Designing a nanobody against a bacterial antitoxin

Target, a bacterial antitoxin: MRINWQNYISIDPEIHHGEPCISGTRIPVSMIVGSVADGMSFDEIIDSYPQLKKESVQAALAYAADVVRHDVFLPLAG

Starting nanobody (numbered sequentially, not by an antibody scheme): DVQLVESGGGLVQPGGSLRLSCAYSGSIGSYTVFDWYRQAPGKERELVAGISIYYYSYADSTNYADSVKGRFTISRDSAKNTVYLQMNSLKPEDTAVYYCNADVPSGGDFVDYWGQGTQVTVSS

All structures and binding outcomes here are computer predictions rather than measurements.

1. Problem: The binder's CDR3 takes P105W and F110H. P105 grazes target M31 and Y49, while F110 packs against target H16, R26, I27, P28 and M31. Would this variant bind less well than the starting design? Solution: Yes, it is predicted to bind far less well, and no reliable pose emerges. Tryptophan adds bulk and histidine adds polarity, but this trial alone cannot separate their effects.

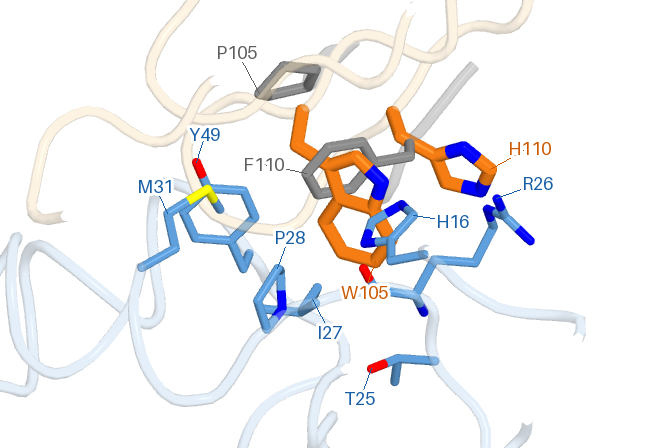
P105W and F110H laid onto the starting pose near target H16, P28, M31 and Y49, with old side chains gray, new ones orange and target residues blue. In every panel, a dashed line is a polar contact in that particular model; the discussion ignores those that don't recur across predictions.

2. Problem: In CDR2, binder Y56 rests against target G34, A37 and D38 and hydrogen-bonds to D38. Can I order Y56F without worrying about losing binding? Solution: No, predicted binding drops, and the model cannot place the variant with confidence. Phenylalanine keeps the ring but lacks the hydroxyl, so the bond to D38 probably matters.

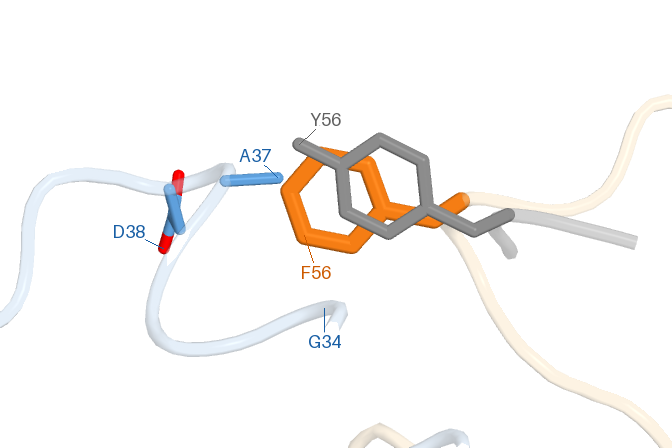
Y56F beside target G34, A37 and D38.

3. Problem: P105W is now tried alone, replacing the binder proline that skims target M31 and Y49. Is this variant worse at binding than the starting design? Solution: No, it is predicted to be better and becomes the current lead. W105 packs against target I27, M31 and Y49, plausibly covering a hydrophobic patch that proline hardly reaches. The gain comes even though binder D109 loses its hydrogen bond to the target's R26 backbone and its packing against Q51. This points to F110H as the harmful mutation in trial 1.

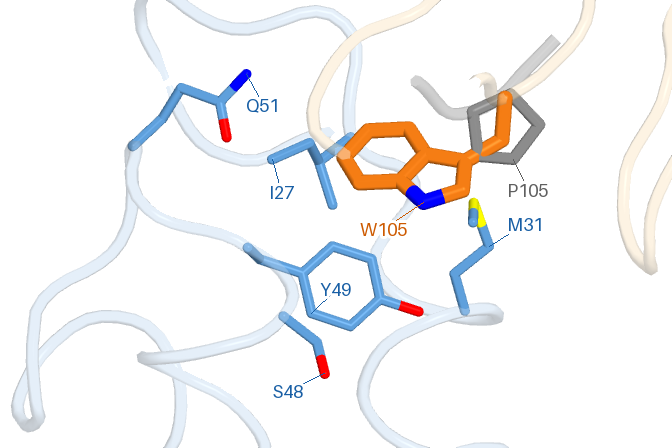
P105W with target I27, M31 and Y49.

4. Problem: In the current lead, Y31 of the binder's CDR1 lies against target H16, P28 and M31. Should Y31F be considered a downgrade? Solution: No, it is a predicted upgrade and is carried forward. F31 keeps those contacts and also packs against target E19. The tyrosine's starting hydrogen bond to E19 is already absent in the design with W105, so dropping the hydroxyl may cost little and let the ring settle closer.

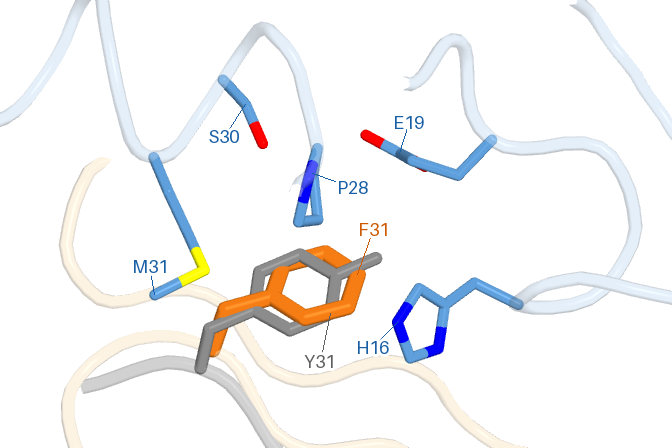
Y31F among target H16, E19, P28 and M31.

5. Problem: Binder S30, in CDR1, only brushes target M31. Would the S30N variant bind less well than the current lead? Solution: No, it is expected to bind about as well, and the lead is unchanged. N30 makes no lasting target contact. Elsewhere, binder D109 gains a hydrogen bond to target Q51 while binder N63 loses one to target H17, changes that may offset each other.

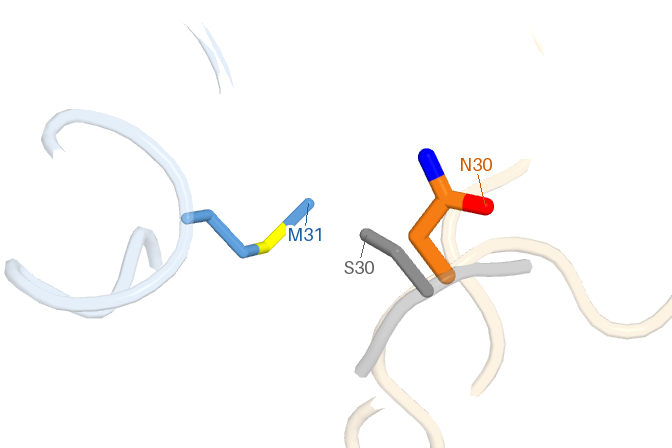
S30N near target M31.

6. Problem: Binder T32 has no stable contact with the target, and binder S52, in CDR2, grazes target H17. Can I order T32A with S52I without risking binding? Solution: Yes, predicted binding improves, and both mutations enter the current lead. A32 stays clear of the target, while I52 packs against target E19, perhaps along the nonpolar part of its side chain. Binder Y54 loses its packing on target M31, and binder N63 its hydrogen bond to target H17. The new contact is a possible explanation, but neither mutation is tested alone.

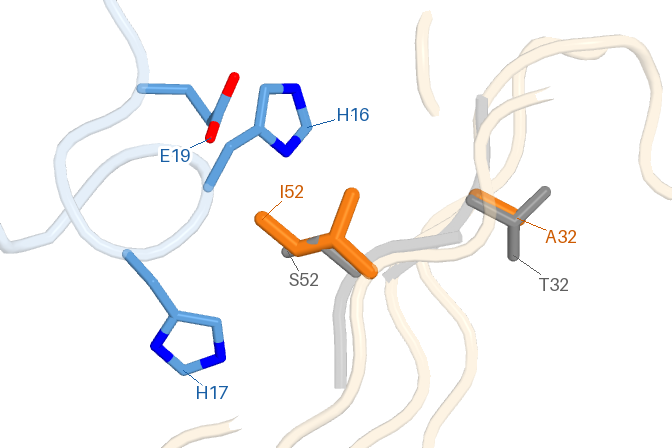
S52I and T32A with target H16, H17 and E19.

7. Problem: Binder G107, in CDR3, makes no persistent target contact. Is the G107R variant worse at binding than the current lead? Solution: No, the two are comparable in the prediction, and glycine stays. R107 finds no partner either, suggesting that a long, charged side chain here simply faces solvent.

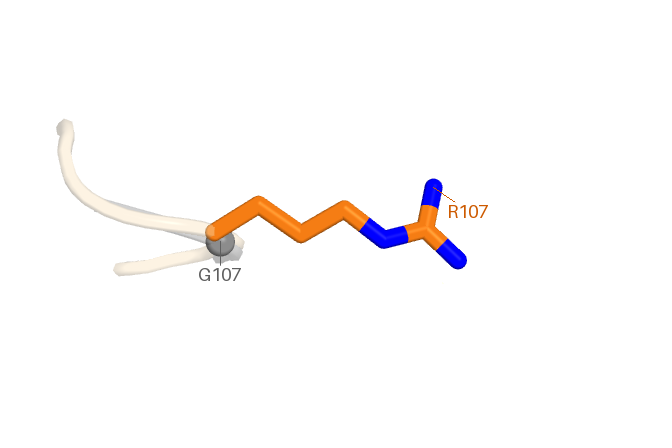
G107R, with no target residue close enough to be drawn.

8. Problem: Binder F110 now packs against target H16, R26, P28 and M31. We would like to know whether F110T is a downgrade from the current lead. Solution: Yes, the predicted downgrade is large. T110 still touches H16 and forms a hydrogen bond to R26, but no longer reaches P28 or M31, and binder Y56 loses contact with target A37. The polar bond apparently cannot replace the surface covered by the phenyl ring.

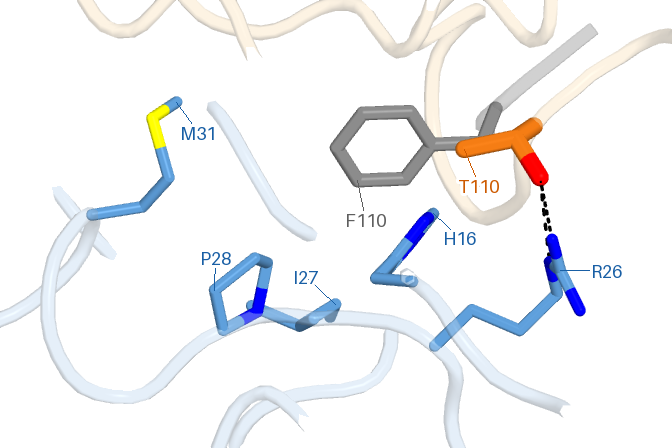
F110T among target H16, R26, P28 and M31.

9. Problem: S30N is paired with V104A. Binder S30 skims target M31, and binder V104 has no steady target contact. Would this variant bind less well than the current lead? Solution: No, it should bind about as well according to the model, and neither mutation is kept. N30 grazes target D38, A104 stays off the target, and binder Y54 regains its packing on target M31. Both mutated positions seem peripheral.

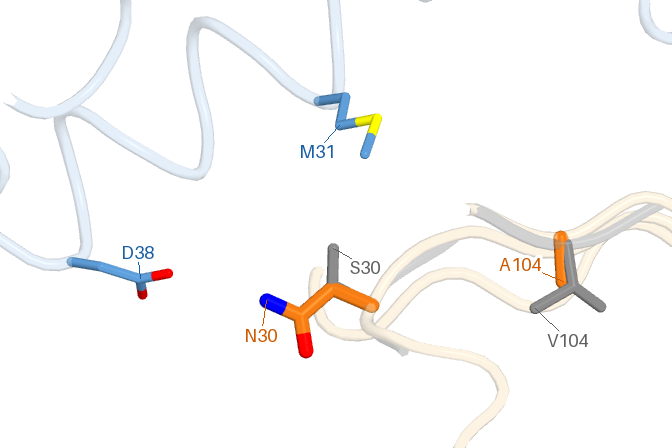
S30N and V104A with target M31 and D38.

10. Problem: In CDR3, binder D103 forms a salt bridge with target R26, and binder D109 lightly touches target Q51. Can I order D103K with D109H without worrying about binding? Solution: No, predicted binding falls sharply, with no dependable pose. Lysine would put a positive charge where aspartate pairs with the arginine, so repulsion is a plausible cause, although D109H may contribute.

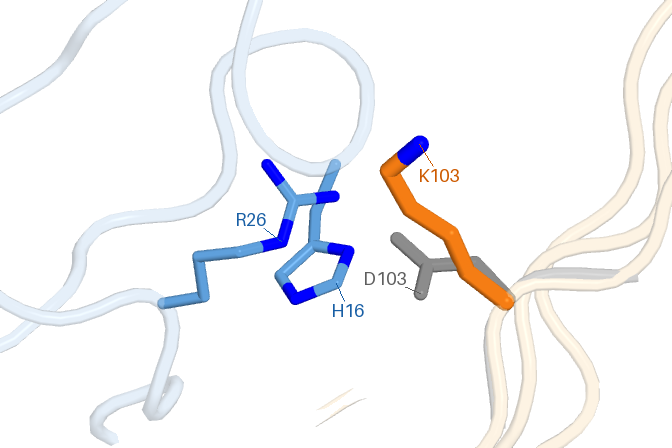
D103K laid onto the current lead's pose beside target H16 and R26.

11. Problem: S30R and Y58G replace a binder serine that brushes target M31 and a CDR2 tyrosine with no lasting target contact. Is this variant worse at binding than the current lead? Solution: No, they are predicted to be comparable, so the lead stands. R30 packs against target M31 and S35 and forms a salt bridge with target D38, while G58 makes no steady contact. These new contacts do not explain the flat result. An exposed salt bridge may be worth little, or the flexible glycine may cancel a gain.

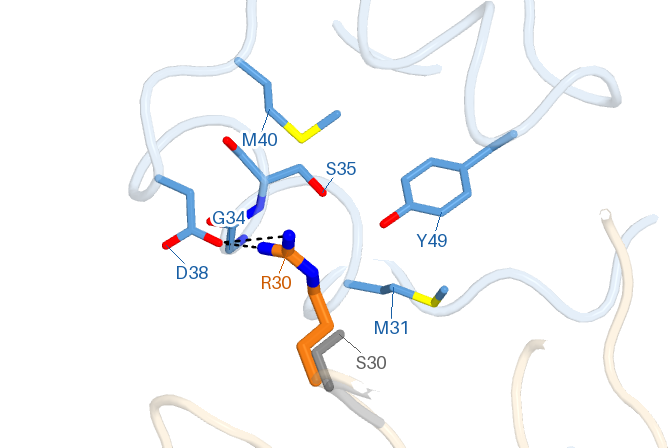
S30R with target M31, S35 and D38.

12. Problem: Binder Y58 has no stable partner on the target. Should Y58V be regarded as a downgrade from the current lead? Solution: No, it is essentially a lateral move in the prediction and is not adopted. V58 also lacks a stable partner, so the aromatic ring here appears dispensable.

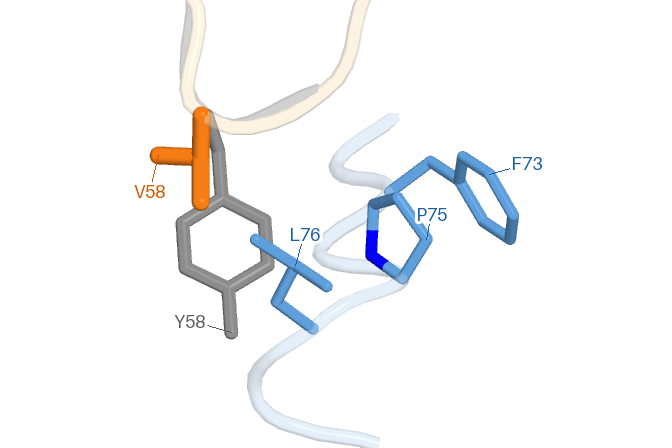
Y58V with target F73, P75 and L76.

13. Problem: Binder I52 packs against target E19, and binder W105 against target I27, M31 and Y49. Would a variant with I52R and W105P bind less well than the current lead? Solution: Yes, far less well by prediction, and its pose is uncertain. Restoring proline presumably gives up the packing gained in trial 3. Arginine might pair with E19 or might crowd the site, but its share cannot be separated out.

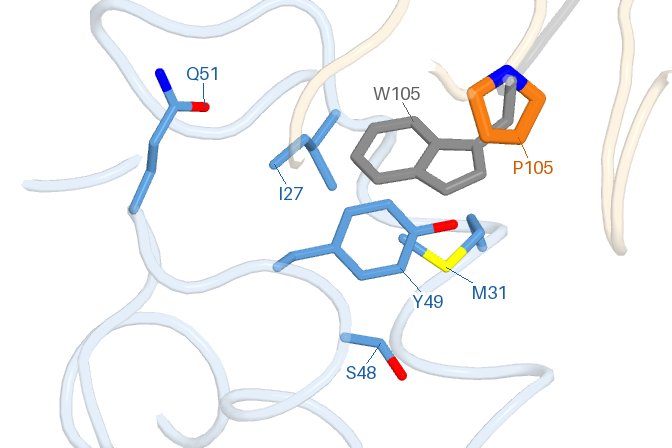
W105P beside target I27, M31 and Y49.

14. Problem: The ring of binder F110 sits against target H16, R26, P28 and M31. Can I order F110D without fear of losing binding? Solution: No, binding is expected to drop steeply, and no convincing pose is found. Although R26 offers an opposite charge, aspartate is probably too small and too polar to cover P28 and M31.

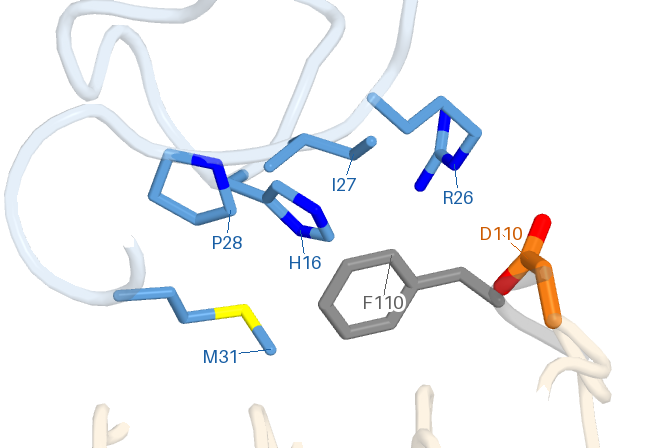
F110D laid onto the current lead's pose near target H16, R26, P28 and M31.

15. Problem: Binder F31 packs against target H16, E19, P28 and M31. Is the F31D variant worse at binding than the current lead? Solution: Yes, it is predicted to be far worse. D31 keeps only the M31 contact. Binder Y54 gives up its packing and backbone hydrogen bond at target S30, instead bonding to target H16 and leaning on E19 and P28. It seems to shift into the vacated space without making up the loss, and the new negative charge may also repel E19.

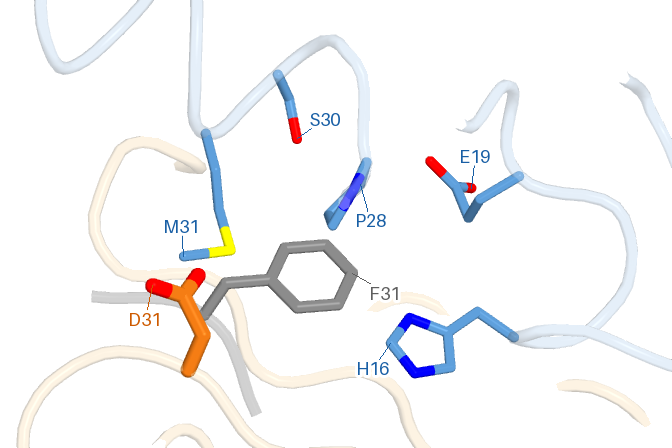
F31D among target H16, E19, P28 and M31.

16. Problem: Binder Y56 lies against target G34, A37 and D38, with a hydrogen bond to D38. We would like to know whether Y56W counts as a downgrade. Solution: No, the model sees a lateral move, and tyrosine stays. W56 packs against target G34, S35 and D38 and still hydrogen-bonds to D38. Together with Y56F, this suggests that the site suits an aromatic side chain able to donate a hydrogen bond.

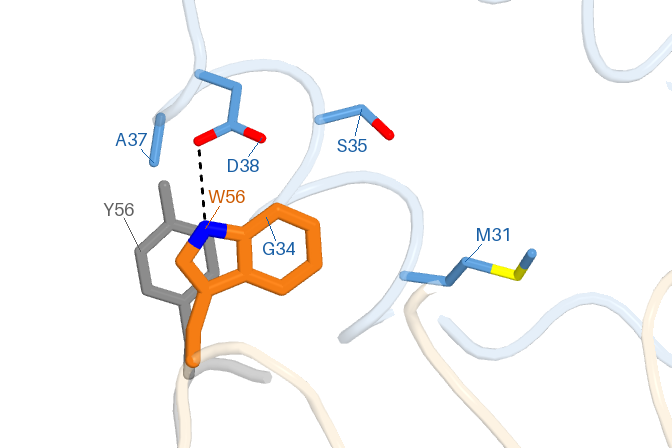
Y56W with target G34, S35, A37 and D38.

17. Problem: Binder G50, in CDR2, makes only glancing contact with target H17. Would the G50R variant bind less well than the current lead? Solution: Yes, predicted binding is much weaker. R50 packs against H17 and hydrogen-bonds to it, but binder D35 loses its own bond to H17, binder N63 loses its packing there, and binder V33 switches from target H16 to H17. The bulky arginine appears to disrupt the fit around these histidines.

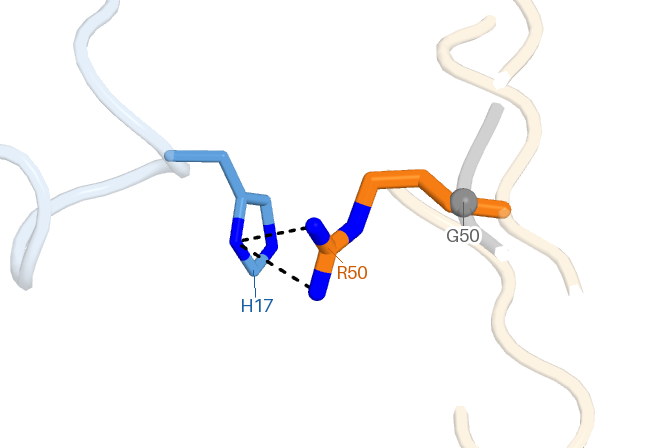
G50R beside target H17.

18. Problem: Binder F110 covers target H16, R26, P28 and M31. Can I order F110L and count on keeping binding? Solution: No, a large drop is predicted, with no trustworthy pose. Leucine is hydrophobic, so that property alone seems insufficient. Given the histidine, threonine and aspartate results, the site probably needs the size, flatness and nonpolar face of a phenyl ring.

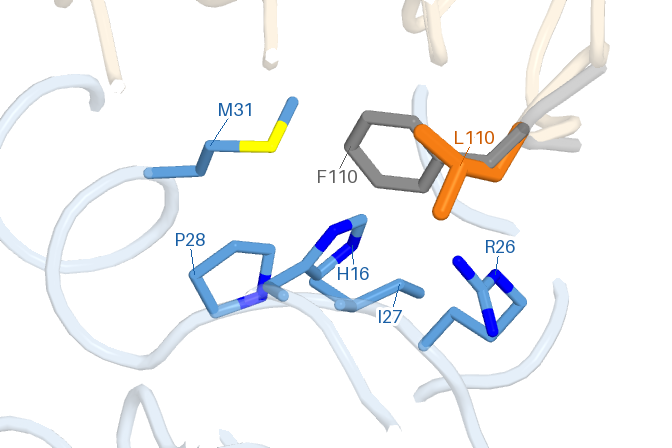
F110L laid onto the current lead's pose near target H16, R26, P28 and M31.

The best design comes from trial 6 and carries Y31F, T32A, S52I and P105W. It is predicted to bind far better than the start, with moderate confidence in the modelled interface.

Final nanobody: DVQLVESGGGLVQPGGSLRLSCAYSGSIGSFAVFDWYRQAPGKERELVAGIIIYYYSYADSTNYADSVKGRFTISRDSAKNTVYLQMNSLKPEDTAVYYCNADVWSGGDFVDYWGQGTQVTVSS

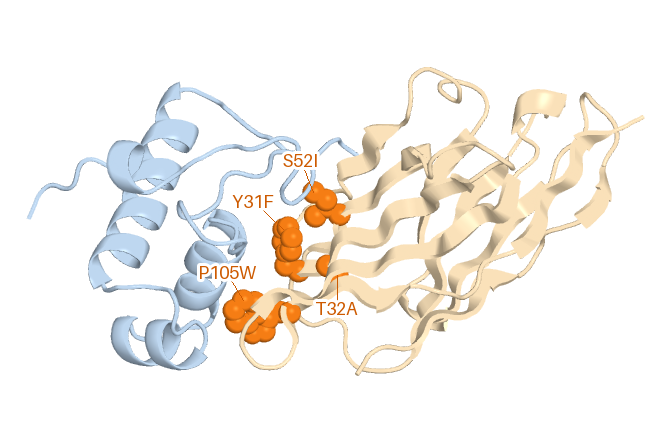
The final complex, with the target pale blue, the binder pale orange and side chains that differ from the start as orange spheres.

The predictions favor a binder that covers the target's surface around P28 and M31 with aromatic rings. Phenylalanines at binder positions 31 and 110 share target H16, P28 and M31, and tryptophan at 105 extends the packing to I27 and Y49. Isoleucine at 52 adds contact with target E19, though its benefit is seen only together with T32A.

Around this core, the favored designs keep specific polar contacts. Binder position 56 suits tyrosine or tryptophan as a donor to target D38. Binder D103 pairs with target R26, binder D35 bonds to target H17, binder Y54 to the backbone of target S30, and the backbone of binder G108 to target Q51, although none of these four is tested alone.

The predictions argue against replacing F110, even with leucine, and against aspartate at 31, phenylalanine at 56, the bulk of arginine at 50 and probably a positive charge at 103. Binder positions 30, 58, 104 and 107 tolerate the mutations tried but offer no predicted gain.